Mutating a minibinder against an ABC transporter Uup C-terminal domain-containing protein

The target is a metagenomic ABC transporter Uup C-terminal domain-containing protein, or possibly one domain of it.

Target sequence: MEDLNELQKSIPSGGSATSTIADSQGVVSDNKLSYEAQKELNKKIKKMEKQVADCEKAIEELESAIAIVETKMGTVEGASDMSLYEQHQKLKMQLDRTVEEWEQSSIELDEIKTNG

Starting binder: MPPPVSYLEEYIRRRIRRFIAELKEMLRDGGGSPEEIRKLLILLRRYLRFLDRRRRRRAEAAA

Predicted structure:
Amino acid sequence: MEDLNELQKSIPSGGSATSTIADSQGVVSDNKLSYEAQKELNKKIKKMEKQVADCEKAIEELESAIAIVETKMGTVEGASDMSLYEQHQKLKMQLDRTVEEWEQSSIELDEIKTNG
Amino acid sequence: MPPPVSYLEEYIRRRIRRFIAELKEMLRDGGGSPEEIRKLLILLRRYLRFLDRRRRRRAEAAA
């Protein structure tokens, strides 16, 4: 974990004040269309936030499932059970895919919040 | 003696180290795009928050 602390020191801590200036530029009188567009954006943000949270929950459930299979594989009966080995590999593959989905969802969520 | 590291924790730590290495190369070369750097920082923050939350839950369960 020491590597993470070193990186945090080199990250610039720029402010995000520019977004507040843009709000005062509302010269378009089409407020209903702008309101409906913002409402749709908020729905999309909420949906993506739920998707990210669901991925995190699935990751924790997969960790628990993997631990259970590993415990069974460590018993005398489980050491010769090829179906446990196959299940272990399948769970690891599912975890890899879920983590990748979590990464994509996290990036997409940030892009929506930034570009919206 | 530290507790055994789970497959998940080991996986996430390897990903964090890869992300840090990529950031260091981009900063050294001066060629990394700001968008790519931003994406890596988003992922690093997510991983660190996930590990911290997991650590706190495990500490509460042990109490």
């Amino acid at each position: 974990m020491e590597d993470l602390n070193e990186l945090q020191k080199s990250i610039p801590s720029g402010g995000s004040a520019t977004s507040t200036i843009a709000d005062s530029q509302g010269v378009v009188s089409d407020n209903k269309l702008s309101y409906e567009a913002q409402k749709e954006l908020n729905k999309k943000i909420k949906k993506m936030e739920k998707q990210v949270a669901d991925c995190e929950k699935a990751i924790e459930e997969l960790e628990s499932a993997i631990a259970i299979v590993e415990t069974k594989m460590g018993t005398v009966e489980g050491a010769s059970d090829m179906s446990l080995y196959e299940q272990h590999q399948k769970l690891k593959m599912q975890l890899d895919r879920t983590v990748e989905e979590w990464e994509q969802s996290s990036i997409e969520l940030d892009e929506i919040k930034t570009n919206g | 003696m530290p507790p055994p590291v789970s497959y998940l924790e080991e996986y996430i730590r390897r990903r964090i180290r890869r992300f840090i290495a990529e950031l260091k190369e981009m900063l050294r070369d001066g060629g990394g795009s700001p968008e790519e750097i931003r994406k890596l920082l988003i992922l690093l923050r997510r991983y660190l928050r996930f590990l911290d939350r997991r650590r706190r839950r495990r500490a509460e369960a042990a109490a």

All structures, and all verdicts on whether binding rises, falls or holds, are computed rather than measured.

1. What does R46A do in binder helix 2, where the arginine forms a salt bridge with target E56 and rests against W102 and S106? Prediction: The mutant ranks higher than the starting binder and becomes the incumbent, the design on which further mutations are made. A46 still touches target W102, and binder I42 gains contact with target I107. A small side chain may let the helix settle more comfortably, outweighing the lost salt bridge.

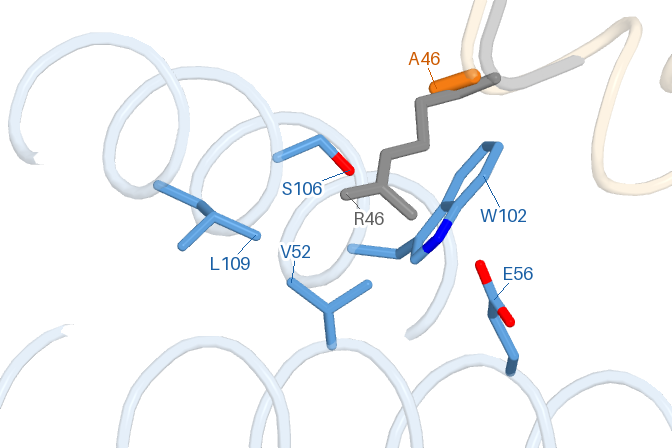
R46A beside target E56, W102 and S106, with the old side chain gray, the new one orange and target residues blue. Each close-up shows one of several predicted models, with close polar atoms joined by dashes; only those that persist from model to model count as bonds in the text.

2. What happens with Y11L and F19D in helix 1, where Y11 hydrogen-bonds to target D96 and touches V99, and F19 grazes target E103? Prediction: The modelled interaction gets much weaker, and the incumbent stays. The binder adopts a different pose, with neither new residue in steady contact. An aspartate near target E103 may be repelled, though this mutant cannot separate the two mutations.

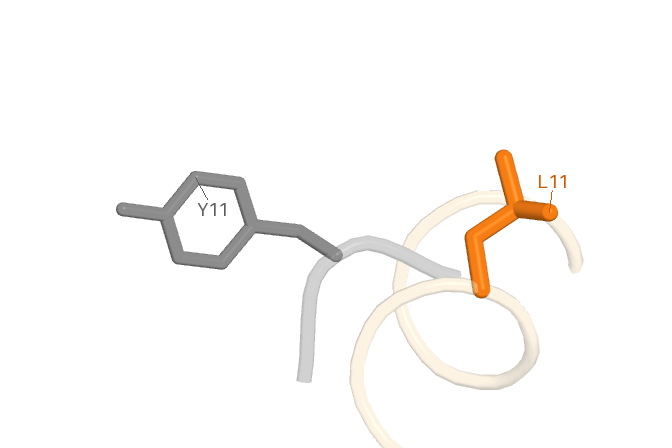
Y11L, with the old binder laid onto the new pose and no target residue close enough to draw.

3. How do F50Y and R57F fare in helix 2, where F50 lies against target E56, I59, E60 and W102, and R57 forms a salt bridge with E60? Prediction: This mutant ranks far lower and is dropped. Y50 retains only target E56 and W102, while F57 has no lasting contact. The added hydroxyl may fit poorly, the lost charge pair may matter, or both.

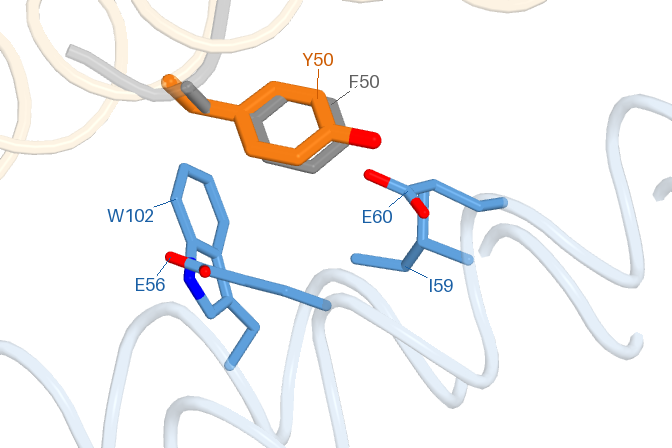
F50Y among target E56, I59, E60 and W102.

4. What if Y11R replaces the helix 1 tyrosine that touches target V99 and hydrogen-bonds to D96? Prediction: Predicted affinity is about the same, so the incumbent stands. R11 touches both residues and forms a salt bridge with D96. Binder Y7 gains a hydrogen bond to target D96 but leaves I66. One set of contacts seems to substitute for the other.

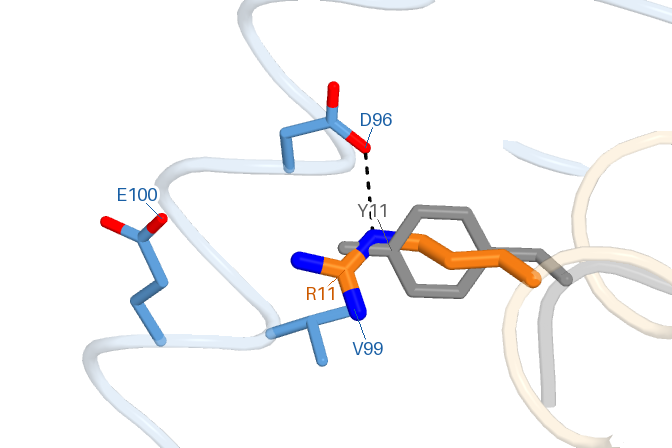
Y11R near target D96, V99 and E100.

5. What follows from R38H and Y47N in helix 2, where R38 forms a salt bridge with target D110, and Y47 lies against target W102 and E103, hydrogen-bonding to the latter? Prediction: The mutant is predicted to bind more tightly, and both mutations are carried forward. H38 hydrogen-bonds to D110, while N47 keeps the W102 contact and the E103 hydrogen bond. The pose shifts, bringing binder Y11, R15 and F19 against target L95, V99 and E103, respectively. Smaller side chains on helix 2 may let helix 1 draw closer, but neither mutation can be credited alone.

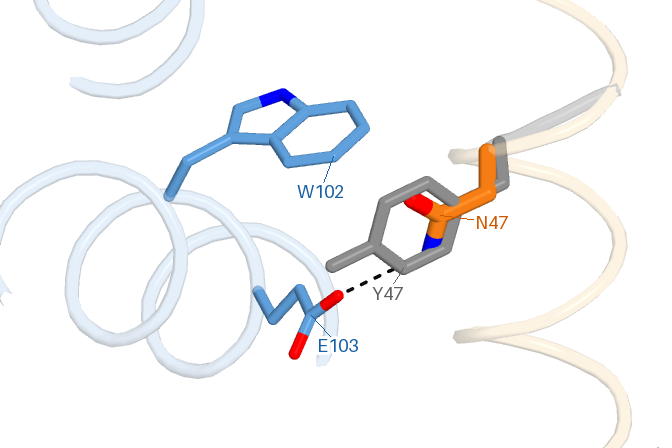
Y47N beside target W102 and E103, with the old binder laid onto the new pose.

6. What about S6H and R54M, when loop residue S6 hydrogen-bonds to target E63 and R54 in helix 2 forms a salt bridge with the same glutamate? Prediction: Predicted affinity decreases, and neither mutation is kept. In a shifted pose, H6 only brushes E63 and M54 has no steady partner. Removing two polar contacts to one carboxylate at once is a plausible cause.

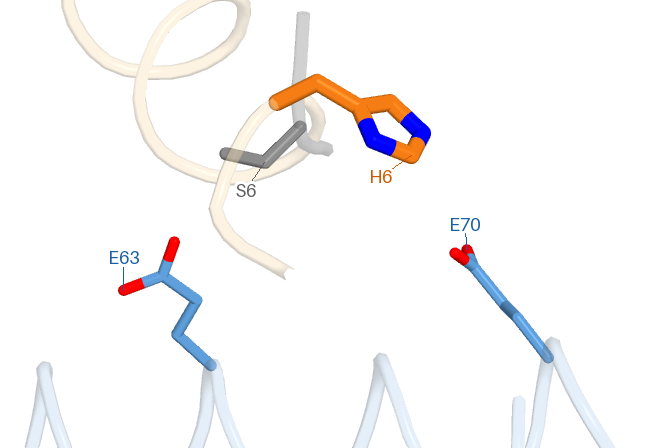
S6H near target E63 and E70.

7. Do I20H in helix 1 and L41N in helix 2 matter, given that neither original residue steadily touches the target? Prediction: The ranking is essentially unchanged, and the incumbent remains. The new residues also lack steady contacts, although the pose shifts and binder R45 loses a salt bridge with target D110. These positions probably accept polar side chains because they lie outside the main interface.

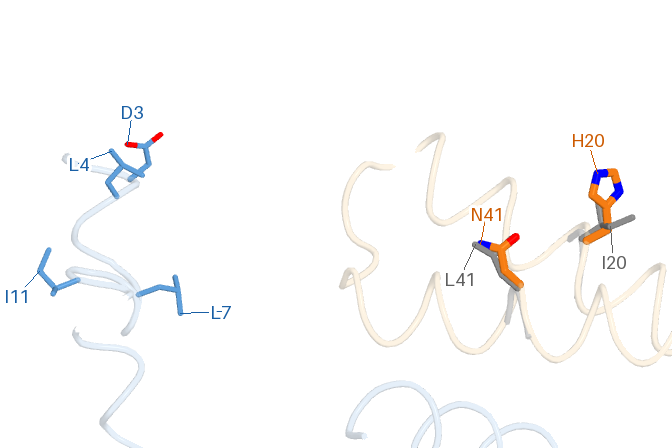
I20H and L41N with target D3, L4, L7 and I11.

8. What comes of pairing Y11L with R58W, when Y11 in helix 1 touches target L95 and V99 and hydrogen-bonds to D96, and R58 in helix 2 forms a salt bridge with target E63? Prediction: The modelled interaction is about as strong, and the pair is not adopted. L11 touches D96 and V99, while W58 finds no steady contact. As the pose shifts, binder Y7 trades target I66 for a hydrogen bond to D96, binder I12 reaches target V99, and binder R15 moves its packing from V99 to target E103. These adjustments may offset the losses. The tolerance of Y11L here points toward F19D as the problem in mutant 2, though the incumbent has changed since.

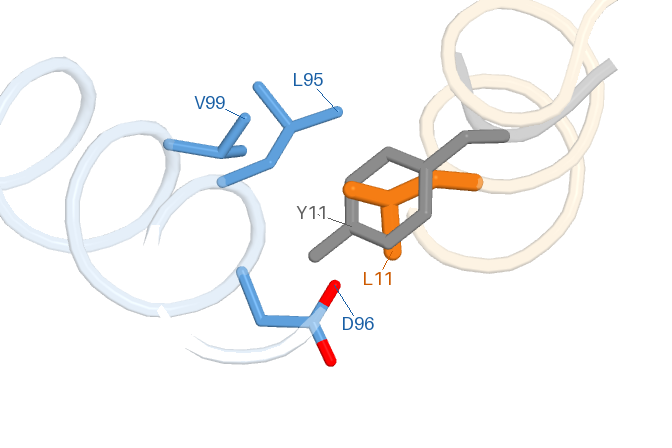
Y11L beside target L95, D96 and V99.

9. How does helix 2 respond to R54L and R57K, which replace arginines paired with target E63 and E60, respectively? Prediction: Predicted affinity holds level, leaving the incumbent in place. L54 only skims E63, but K57 preserves the E60 salt bridge, and in the shifted pose binder R53 adds another to E60. The charge at position 54 appears dispensable in this setting.

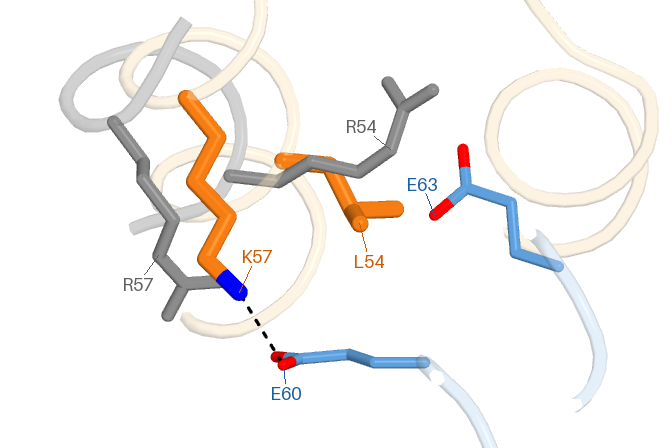
R57K and R54L with target E60 and E63.

10. What is the effect of I12M, at a helix 1 position with no steady target contact? Prediction: The mutant ranks far lower and is discarded. It cannot be placed on the target with confidence, so contacts do not explain the result. The branched isoleucine might support the packing of the binder's own helices.

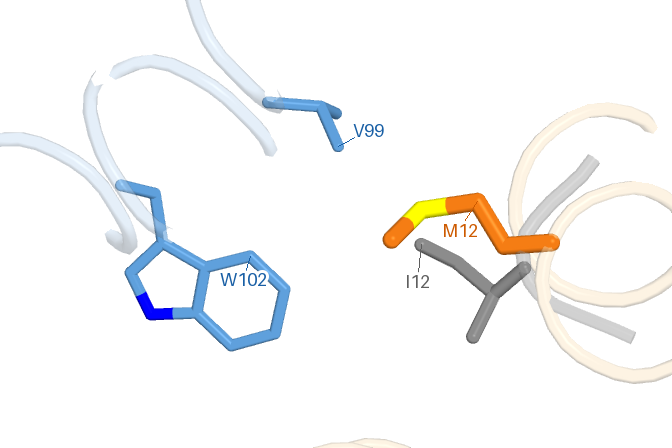
I12M near target V99 and W102, with the mutant laid onto the earlier design's pose.

11. And I20L, which replaces another helix 1 isoleucine lacking a steady target partner? Prediction: The mutant ranks about level with the incumbent, which is retained. The pose shifts, but L20 likewise makes no lasting contact, consistent with a position that contributes little to the interface.

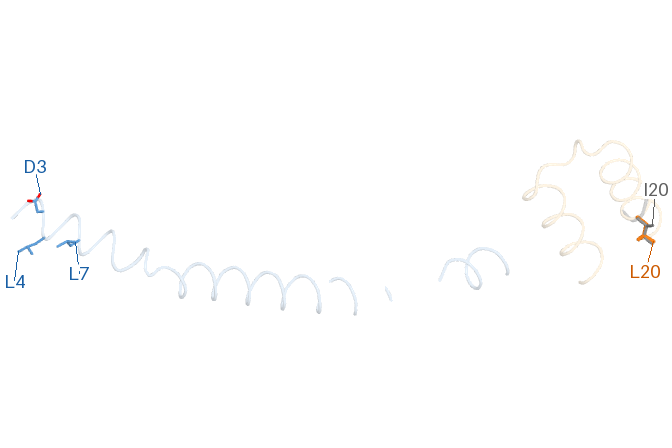
I20L with target D3, L4 and L7.

12. What do F19Y and E35R bring, when F19 in helix 1 rests on target E103 and E35 in helix 2 has no steady contact? Prediction: The modelled interaction gets stronger, making this mutant the incumbent. With a shift in pose, Y19 keeps the packing and adds a hydrogen bond to E103, while R35 forms a salt bridge with target E111. Both the hydroxyl and the charge reversal plausibly suit this acidic surface, though their shares are unknown.

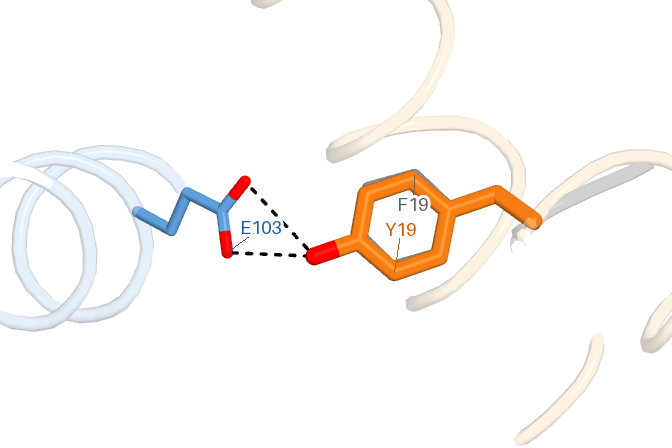
F19Y beside target E103.

13. What results from K39Q and I42V in helix 2, where both original residues touch target I107 and I42 also meets target D110? Prediction: Predicted affinity hardly moves, and neither mutation is carried forward. Both new residues preserve those contacts, and Q39 adds a hydrogen bond to target E111. Glutamine and valine apparently cover I107 about as well.

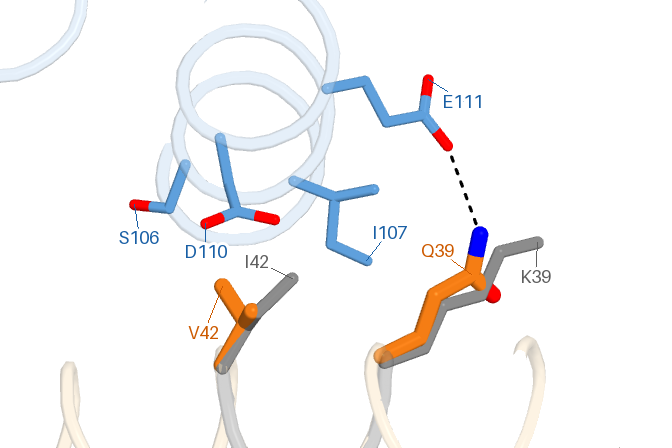
I42V and K39Q near target S106, I107, D110 and E111, with the old binder laid onto the new pose.

14. How does Y11V fare, removing the helix 1 ring that lies against target L95, D96 and V99 and hydrogen-bonds to D96? Prediction: The mutant is predicted to bind about as tightly, so the tyrosine stays. V11 touches only V99. Binder Y7 again exchanges target I66 for a hydrogen bond to D96, and binder R15 gains packing against target E103. Compensation by Y7 may explain why arginine, leucine and valine can all serve here.

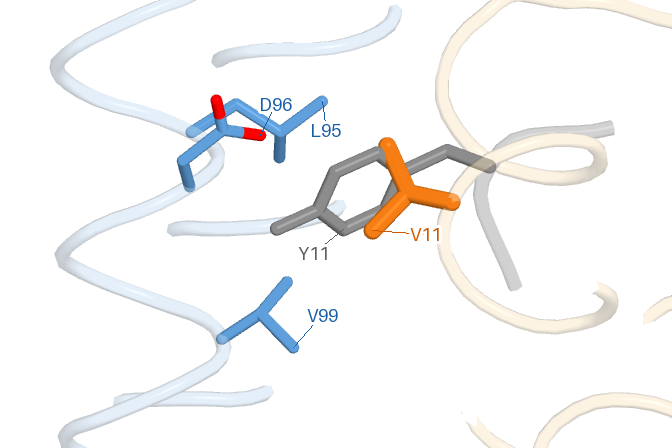
Y11V beside target L95, D96 and V99.

15. What if Y19K and R54Y come together, when Y19 in helix 1 both rests on and hydrogen-bonds to target E103, and R54 in helix 2 forms a salt bridge with target E63? Prediction: The mutant is predicted to bind more weakly and is set aside. K19 forms a salt bridge with E103, Y54 touches and hydrogen-bonds to E63, and binder R15 gains a salt bridge with target E100. However, binder S6, I42 and R45 lose their contacts with target E63, I107 and D110, respectively. These scattered losses may outweigh the gains, with neither mutation clearly responsible.

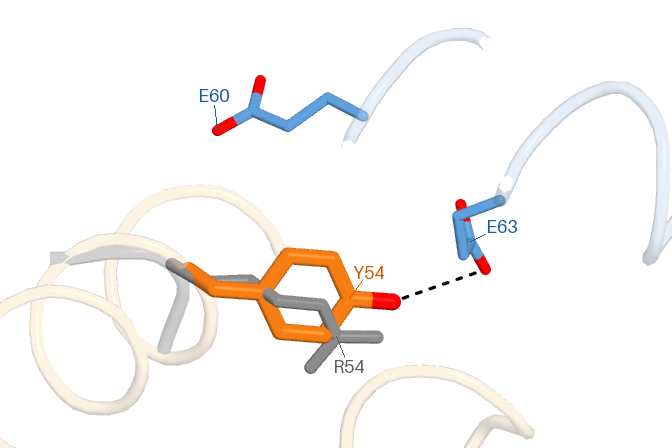
R54Y near target E60 and E63.

16. What happens with R15L and I42H, when R15 in helix 1 touches target V99 and forms a salt bridge with E103, and I42 in helix 2 lies against target I107 and D110? Prediction: Predicted affinity decreases sharply, and the incumbent stands. No reliable arrangement of the complex emerges, so the new contacts are unknown. Losing a charge pair or putting a polar ring against I107 could each contribute.

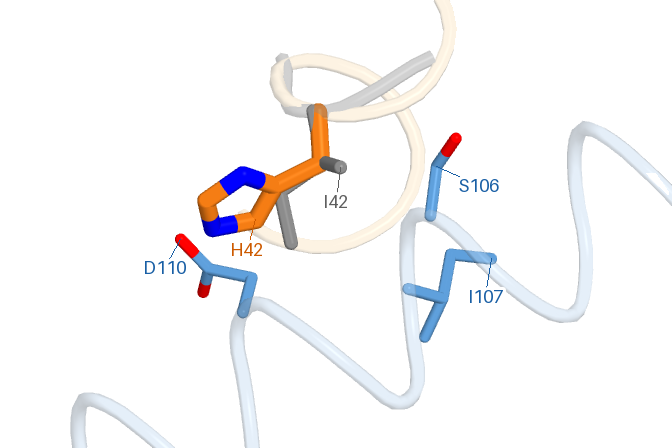
I42H near target S106, I107 and D110, with the mutant laid onto the earlier design's pose.

17. What do K39A and R54N do in helix 2, where K39 leans on target I107 and R54 forms a salt bridge with target E63? Prediction: The modelled interaction gets weaker, and the pair is not kept. A39 scarcely reaches I107, and N54 makes a hydrogen bond to E63. Since mutant 9 tolerates losing R54 and mutant 13 tolerates glutamine at position 39, reduced cover of I107 is a reasonable but unproven explanation.

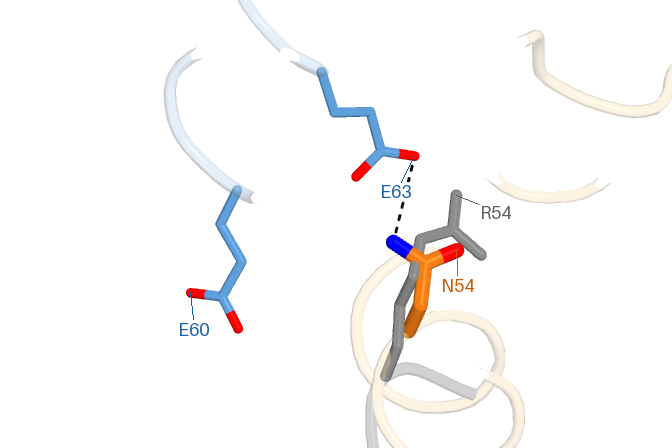
R54N near target E60 and E63.

The best design overall is mutant 12, which carries F19Y, E35R, R38H, R46A and Y47N. It ranks far higher than the starting binder, and its interface is predicted with confidence.

Final binder: MPPPVSYLEEYIRRRIRRYIAELKEMLRDGGGSPREIHKLLILLRANLRFLDRRRRRRAEAAA

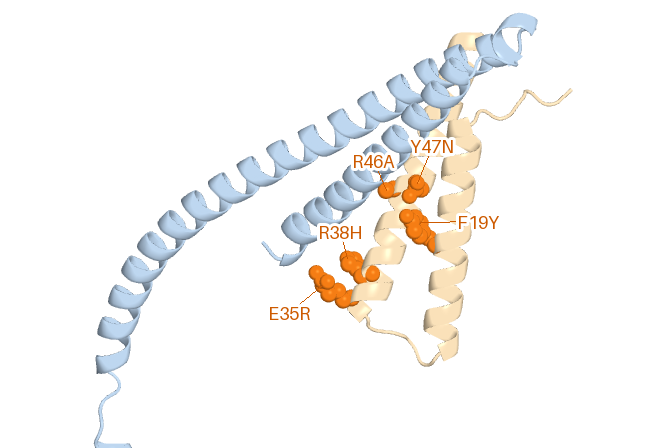
The final complex, with the target pale blue, the binder pale orange and side chains that differ from the start as orange spheres.

What does this target want from a binder? The predictions favor nonpolar contact with its helices, bordered by positive charges and hydrogen-bond donors for its many acidic residues. Binder Y7 and L8 together cover target I59, I66 and L95, and binder F50 sits against target I59 and W102. Binder K39, I42 and L43 cover target I107, with glutamine at 39 and valine at 42 also acceptable. Beside target W102, the predictions favor a small alanine at binder position 46, and asparagine at 47 when combined with histidine at 38.

Among the polar contacts, binder R15 and Y19 meet target E103, binder R35, H38 and R45 serve target E111 and D110, and binder S6, R53, R54, R57 and R58 face target E56, E60 and E63. Binder positions 11, 20 and 41 allow some variety. The predictions argue against methionine at 12, even though the original isoleucine has no steady target contact. With less certainty, because the mutations come in pairs, they also disfavor an acid at 19, stripping target E63 of two partners at once, and the combinations F50Y with R57F, R15L with I42H, Y19K with R54Y, and K39A with R54N.